An arginine at the end of a strand is the landmark of this site on YigI, a medium/long-chain acyl-CoA thioesterase from an unclassified Planctomycetota bacterium. Beside it lies a sheet surface of small and hydrophobic residues, bordered by more arginines. The binder was a 121-residue nanobody. Every structure and binding outcome described here was computed, and none was measured.

Target sequence: MSPDPAPLSSFNQHLGFEVEDREDGTSLVRLPEGHNLRNELGVVHGGVAMALLDSAMGRTAVRSLEPGARAATVQFSVQFLAPAEGRLTASARVARAGRSIAFMEGECIRDDGVVVARAHGTWAVRRPESA

Starting nanobody: QVQLVESGGGLVQAGGSLRLSCAASGRISKDSDMGWFRQAPGKEREFVAVVDWSTGSPDYAHSVKGRFTISRDNAKNTVYLQMNSLKPEDTAVYYCAVLDWQSPDSLSVYWGQGTQVTVSS

The predicted pose of the binder on its target:
Amino acid sequence: MSPDPAPLSSFNQHLGFEVEDREDGTSLVRLPEGHNLRNELGVVHGGVAMALLDSAMGRTAVRSLEPGARAATVQFSVQFLAPAEGRLTASARVARAGRSIAFMEGECIRDDGVVVARAHGTWAVRRPESA
Amino acid sequence: QVQLVESGGGLVQAGGSLRLSCAASGRISKDSDMGWFRQAPGKEREFVAVVDWSTGSPDYAHSVKGRFTISRDNAKNTVYLQMNSLKPEDTAVYYCAVLDWQSPDSLSVYWGQGTQVTVSS
């Protein structure tokens, strides 16, 4: 196995996100309990769930490809289904991948199993040149 | 900065064909993909087809593979989408896109204004 996985971006680090790279090639991205991103009603801002989902889908897309490949968001849509509370975990899967485009799906869930948000979208893929 | 101008949209009966064109102003880098997305009323924009600008290698959405063919002409800075065996579900605004990898970690996406394709049953 190659060296430790790449760290999260400075934006995601600023938000306090934590990553778990799984053996099946997927990655989980979490907002830990106690992080101060709540509105006046105690609910996590919807933009945080979007950032968790974008990060989980993007990292999973990259890890599904050969070493040195890159992926970047073209567009995705999010449905907000329930209030975001406590620790949040975003997960993702590759729905389909072609040569230049990957379709990704993601869910953001609370520890009690409630789905806070779902997402799907399109990532551009850049593959490394052959040596 | 890239500007994109689509043409070739229109009304066609099911089973018919249309050819879309998209001309780009400005330089398209060798690390770009160029192609098409579409958006039907009340639906999200979805991928249709792209072509690797330097190699000409295509990639297609499953729903159009075998019916649509993407090609490019580097000298004219233009990408084409030949759409055959059109179905009413192909009705949408078709948007030209350039996916410009300015570096391995930096993508810029440029969109055209769109051209309407309407397939009557």

Numbering runs sequentially along each chain and follows no antibody scheme. In the starting model, the landmark, target R126, formed a salt bridge with binder D31, while the nanobody's framework residues F37, F47 and W111 rested on the sheet. Each round made replacements in the baseline, the best design up to that point.

## Round 1: positions 57 and 105

Under S57->R and D105->R, the predicted affinity barely moved, and the baseline stayed. In CDR2, S57 had rested against target R99, and the arginine kept that contact while bringing like charges together. CDR3 position 105 only grazed target R70 with either side chain. Binder D33 lost its hydrogen bond to target S100, and binder L107 its contact with target A124. Both replaced positions may have been exposed enough for solvent to soften the repulsion.

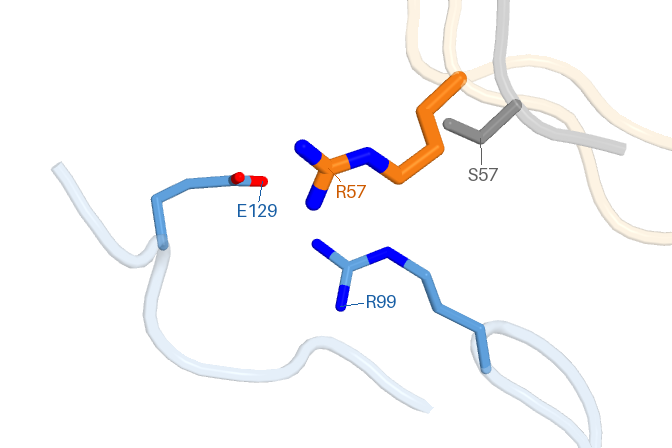
S57->R near target R99 and E129, with the old side chain gray, the new one orange and target residues blue. Dashes in these pictures mark polar contacts in a single prediction; some don't hold up in repeat predictions, and the text doesn't count them.

## Round 2: positions 59 and 105

The affinity predicted for D59->K with D105->Y trailed the baseline's by a wide margin, and no reliable pose emerged. In CDR2, D59 had lain against target G98 and R99 and hydrogen-bonded to the backbone of target R99, S100 and I101. A carboxylate can accept bonds from several backbone amides, which lysine cannot do. That loss seemed the likelier cause, although the tyrosine was not tested separately.

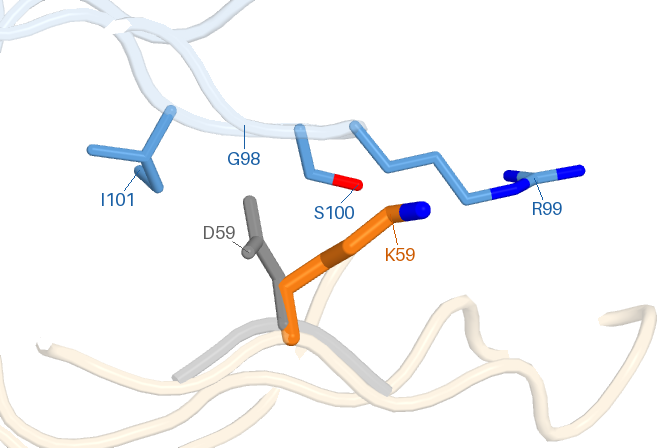
D59->K, overlaid on the baseline pose beside target G98, R99, S100 and I101.

## Round 3: positions 33 and 99

The variant carrying D33->E and L99->R was predicted to bind far worse, and it could not be placed with confidence. D33 in CDR1 had hydrogen-bonded to target S100, while L99 in CDR3 had lightly touched target V74, I101 and A124. Glutamate may have overreached, or arginine may have put a charge among hydrophobic side chains.

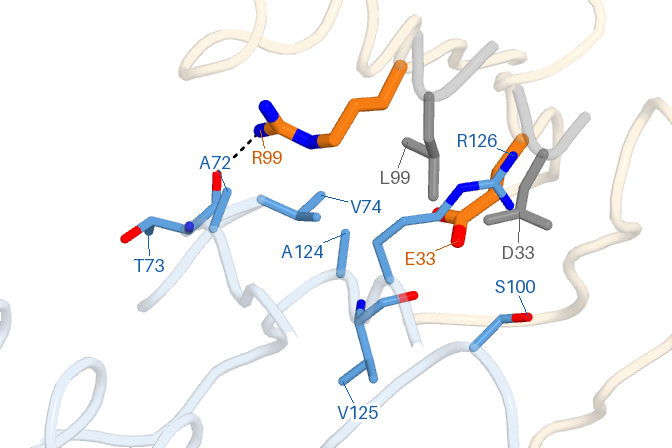
D33->E and L99->R, with target A72, V74, S100 and A124 among the residues drawn.

## Round 4: positions 57, 99 and 101

With S57->Q, L99->F and W101->L, the predicted affinity fell steeply, leaving no dependable pose. W101 in CDR3 had spread across target R70, A71, A72, A124, V125 and R126. Leucine offers much less surface than an indole ring, and phenylalanine might have crowded position 99. Neither effect could be separated from that of the glutamine beside target R99.

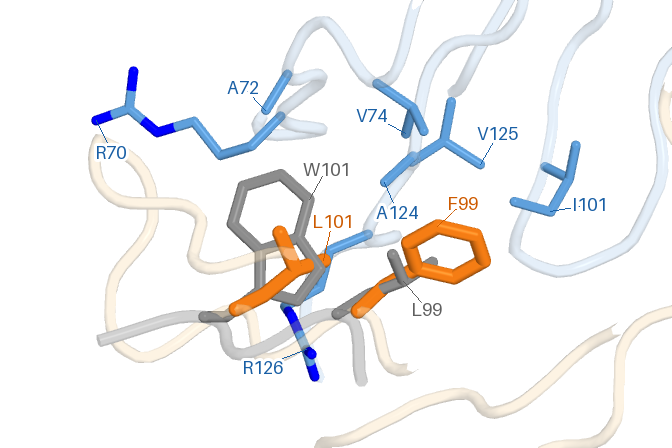
W101->L and L99->F near target R70, A72, V74, A124 and R126.

## Round 5: positions 99 and 105

L99->E and D105->V conferred a predicted affinity far below the baseline's, without a credible pose. Glutamate would have faced the nonpolar target residues V74, I101 and A124, which offer nothing to repay the cost of stripping water from a charge. Valine also removed an acid near target R70, though that contact had been faint.

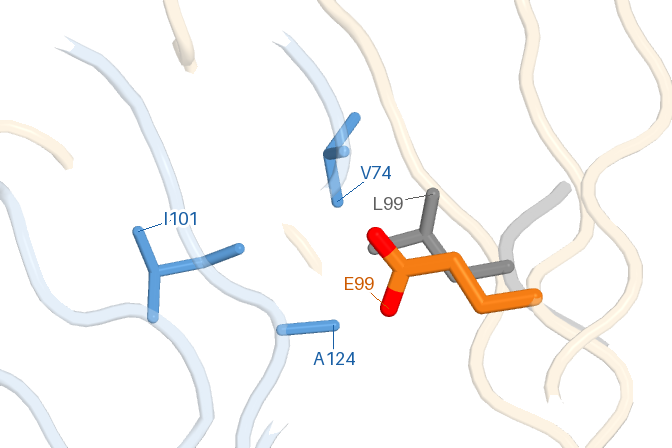
L99->E beside target V74, I101 and A124.

## Round 6: positions 31, 59 and 107

The D31->E, D59->H and L107->Y variant was expected to bind much more weakly, and its placement was uncertain. Three contacts were disturbed together: the CDR1 salt bridge to target R126, the bonds from binder D59 to the target backbone, and the CDR3 leucine's fit on target A72 and A124. Glutamate at least kept the charge, whereas histidine was a poor chemical stand-in for aspartate, but no single cause was established.

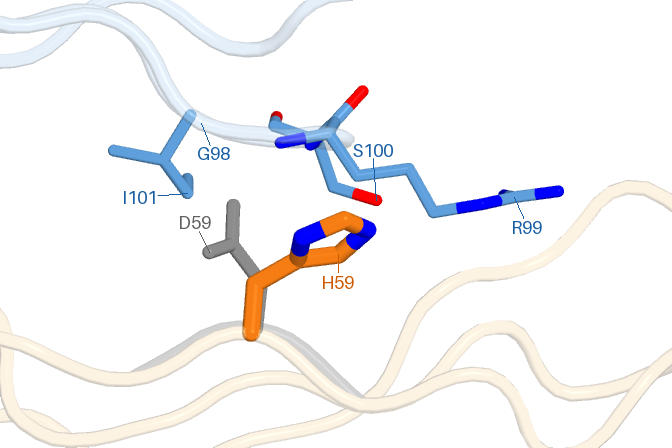
D59->H, overlaid on the baseline pose at the target stretch from G98 to I101.

## Round 7: position 101

Under W101->Y alone, the predicted affinity dropped sharply, and no trustworthy pose remained. Tyrosine is aromatic, but its single ring is smaller and ends in a polar hydroxyl. The patch stretching from target R70 across the alanines to R126 apparently needed the broad face of tryptophan. The starting design remained the baseline.

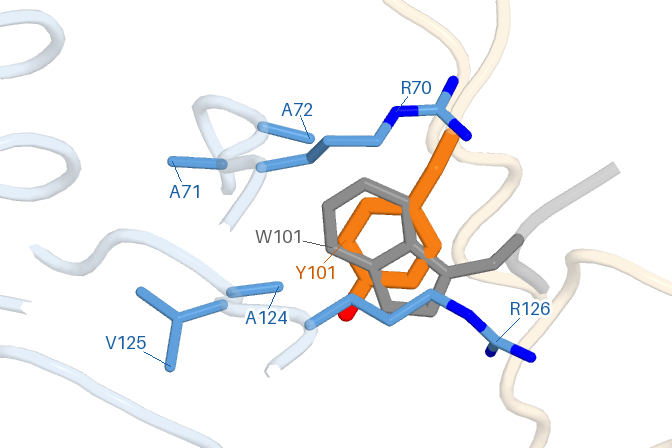
W101->Y against target R70, A71, A72, A124, V125 and R126.

## Round 8: positions 31 and 52

The predicted affinity conferred by D31->W and D52->N exceeded the baseline's, and both were carried forward. W31 gave up the salt bridge to target R126 but still lay against that arginine, and it hydrogen-bonded to target E129. In CDR2, N52 lost the aspartate's salt bridge to target R99 and found no steady partner. Binder V50 gained contact with target I101 and binder P104 with target R126, while binder S57 drew away from target R99.

Exposed salt bridges often contribute little, and an aromatic ring can pair well with arginine's flat, charged end. That offered a plausible explanation, though the credit belonged to the pair.

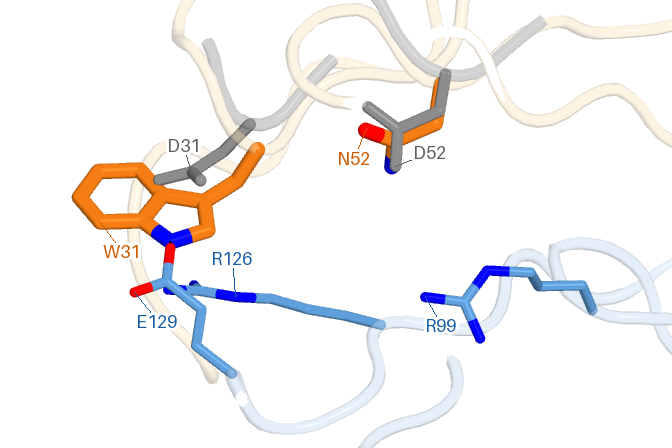
D31->W and D52->N with target R99, R126 and E129.

## Round 9: positions 50 and 104

The V50->L and P104->T variant was predicted to bind worse and was set aside. In CDR2, leucine reached target S100 as well as I101. In CDR3, threonine traded proline's packing on target R126 for a backbone hydrogen bond. Binder W31 and H62 gained contacts with target E129 and R96, respectively, but binder D59 lost its bond to the backbone of target I101. Crowding at position 50, or a looser CDR3 without proline, may have outweighed the gains.

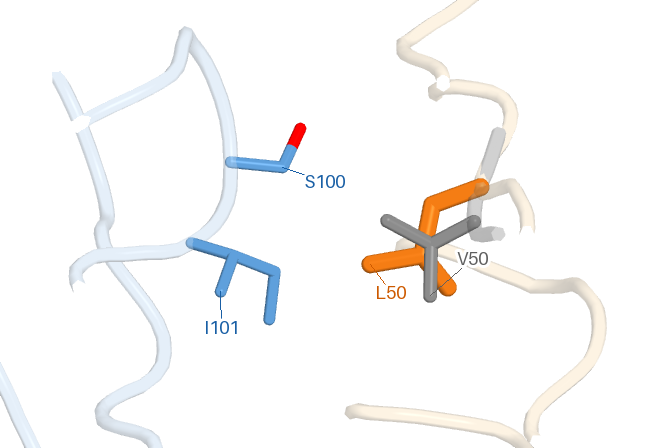
V50->L beside target S100 and I101.

## Round 10: positions 31, 54 and 108

Under W31->Y, S54->R and S108->A, the predicted affinity was essentially unchanged, so the baseline stood. Tyrosine still lay against target R126, though without the hydrogen bond to target E129. Positions 54 in CDR2 and 108 in CDR3 had no steady target contact before or after. An aromatic face at position 31 therefore seemed to matter more than that bond.

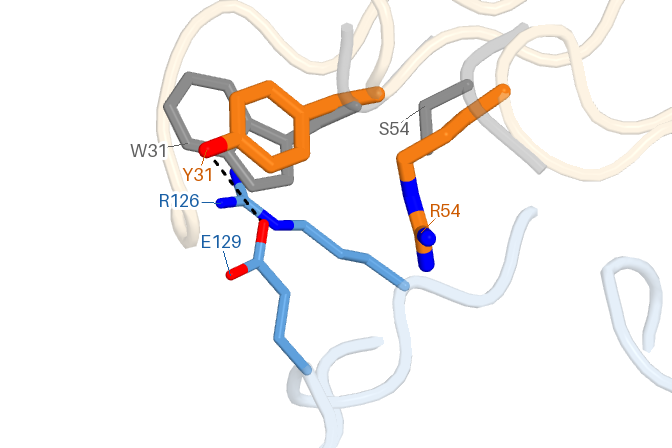
W31->Y and S54->R near target R126 and E129.

## Round 11: position 107

The affinity predicted for L107->W trailed that of the baseline, and leucine stayed. Tryptophan kept the contacts with target A72 and A124 and added target V74. The contacts did not explain the decline, although the larger ring may have fitted awkwardly among its neighbors.

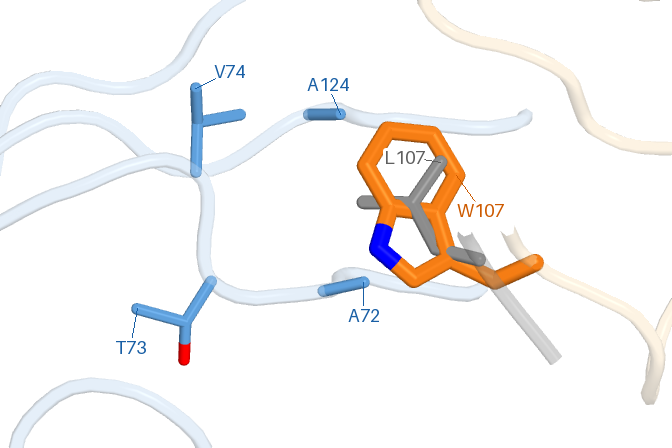
L107->W over target A72, T73, V74 and A124.

## Round 12: position 59

The D59->S variant was predicted to bind less well and was not kept. Serine only brushed target R99 and S100, losing the aspartate's packing on target G98 and its hydrogen bonds to the target backbone. Neighboring binder Y60 also lost its backbone hydrogen bond to target R96. This single replacement supported the suspicion from rounds 2 and 6 that the loop needed the reach and paired oxygens of a carboxylate.

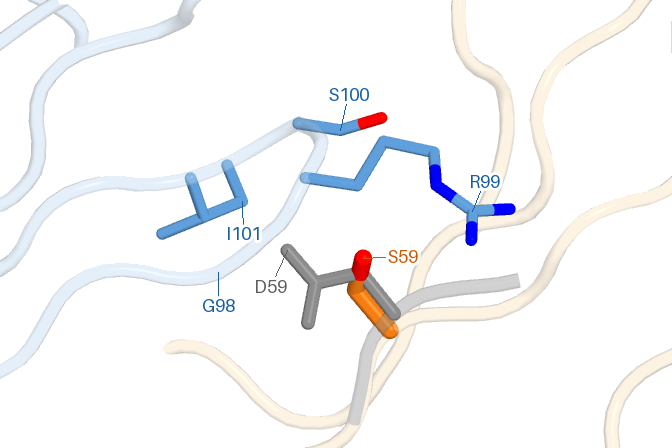
D59->S facing target G98, R99, S100 and I101.

## Round 13: position 33

Under D33->V, the predicted affinity moved upward, and this variant became the baseline. Valine rested against target S100 where aspartate had hydrogen-bonded to it. Binder D59 lost its bond to the backbone of target I101, yet the design still came out ahead. The aspartate's bond may have been too little compensation for partly burying a charge.

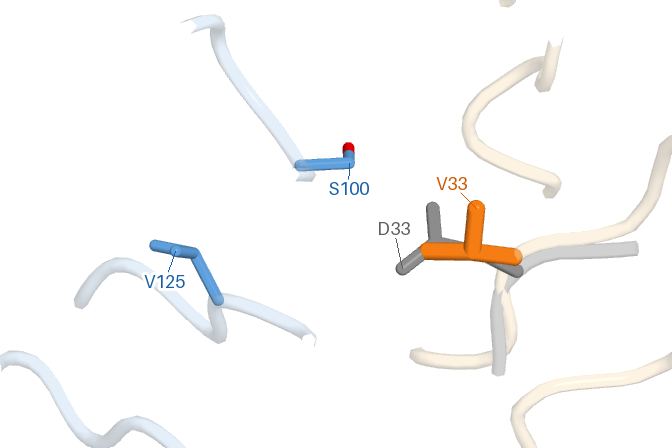
D33->V near target S100 and V125.

## Round 14: positions 31 and 33

W31->Y with V33->N conferred a predicted affinity about equal to the baseline's, and neither was adopted. Tyrosine again took tryptophan's place against target R126. Asparagine restored a hydrogen bond to target S100 without restoring the charge. Since both neutral residues served at position 33, the gain in round 13 probably owed more to removing the acid than to adding hydrophobic surface.

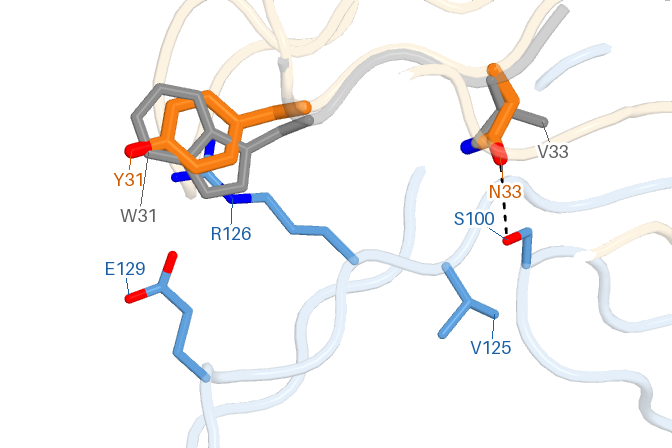
W31->Y and V33->N with target S100, V125, R126 and E129.

## Round 15: positions 99 and 101

The L99->Y and W101->L variant was expected to bind far worse and was discarded. Tyrosine still touched target V74 and A124. Leucine reached the same target residues as tryptophan had and added a backbone hydrogen bond to target R70, but the pose shifted. CDR1 picked up contacts with target R70, R126 and P128, while binder S103 and P104 lost their hold on target R126 and binder E44 its bond to target H120. As round 7 had suggested, a smaller side chain at position 101 seemed unable to seat the nanobody equally well, though the tyrosine may have contributed.

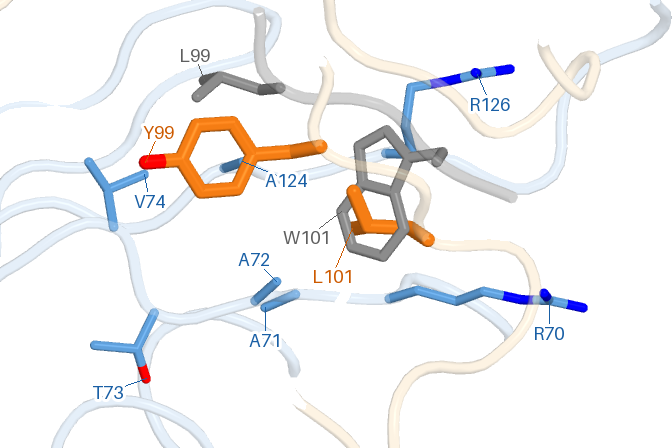
W101->L and L99->Y near target R70, A72, V74, A124 and R126.

## Round 16: positions 50, 54 and 107

Under V50->S, S54->R and L107->W, the predicted affinity rose, and all three entered the baseline. Serine kept the contact with target I101, arginine just grazed target E129, and tryptophan rested on target A72 without leucine's contact with A124. Elsewhere in the binder, V33 reached target A124, N52 hydrogen-bonded to target S100, and D59 regained its bond to the backbone of target I101. Binder W101 let go of target A124 and V125.

L107->W alone had been unfavorable on an earlier baseline, and S54->R had been part of a neutral round. The smaller residue at position 50 may have let CDR2 settle closer, but no variant isolated it.

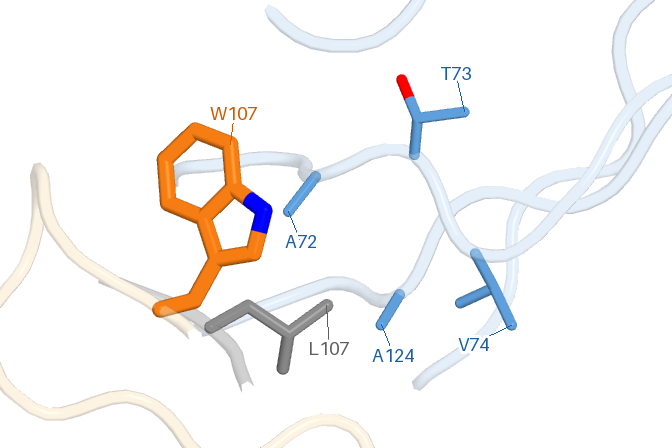
L107->W beside target A72, T73, V74 and A124.

## Round 17: positions 50, 57 and 107

The affinity predicted for S50->F, S57->Q and W107->L trailed the baseline's, and none was retained. Phenylalanine still touched target I101, and glutamine lay against target R99, which serine had only skimmed. Leucine recovered target A124, and binder W101 returned to target A124 and V125. However, binder V33, H62 and L99 lost contact with target A124, R96 and A72, respectively. As in round 9, a larger residue at position 50 accompanied a decline, which suggested limited room there without proving it.

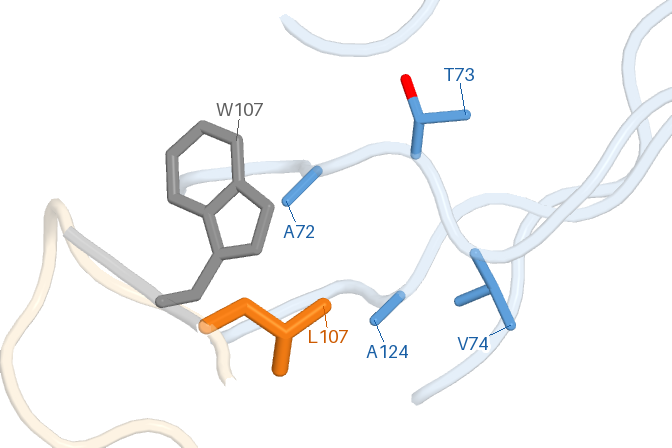
W107->L over target A72, T73, V74 and A124.

## What the predictions favor

The best design came from round 16 and carried D31->W, D33->V, V50->S, D52->N, S54->R and L107->W. Its interface was modelled with confidence, and its predicted binding was far better than the starting nanobody's.

Final nanobody: QVQLVESGGGLVQAGGSLRLSCAASGRISKWSVMGWFRQAPGKEREFVASVNWRTGSPDYAHSVKGRFTISRDNAKNTVYLQMNSLKPEDTAVYYCAVLDWQSPDSWSVYWGQGTQVTVSS

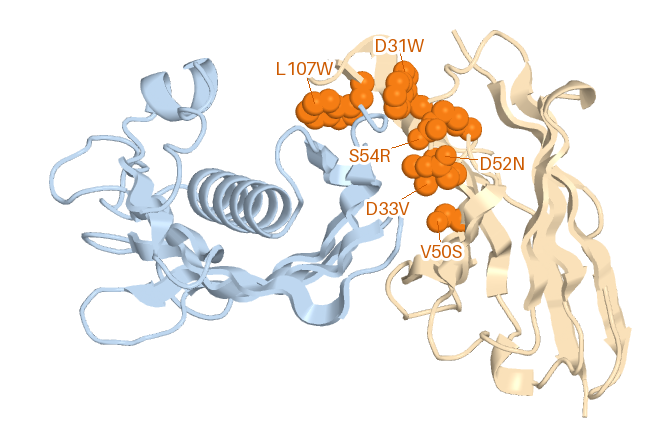
The final complex, with the target pale blue, the binder pale orange and side chains that differ from the start shown as orange spheres.

The predictions favored two anchors on the binder: tryptophan at 101, spanning target R70, A71, A72 and R126, and aspartate at 59, bonded to the target backbone from R99 to I101. Around them, they favored an aromatic at 31 against target R126, a compact neutral residue at 33 beside target S100, and leucine at 99 on target A72, V74 and A124. More tentatively, they favored a small residue at 50 and asparagine at 52, while tryptophan at 107 helped, if at all, only in combination.

The nanobody's framework supplied the rest and was never varied. Its F37 and W111 covered target V74 and Q75, its F47 met target I101 and F103, and its E44 hydrogen-bonded to target S77 and H120.

The replacements to avoid, on these predictions, were those that shrank binder 101 or removed the carboxylate at 59. Charge or an aromatic ring at 99 and bulk at 50 were also suspect, though tested only alongside other changes. Despite the target's many arginines, the predictions favored neutral, well-fitted side chains over the original acids at binder positions 31, 33 and 52.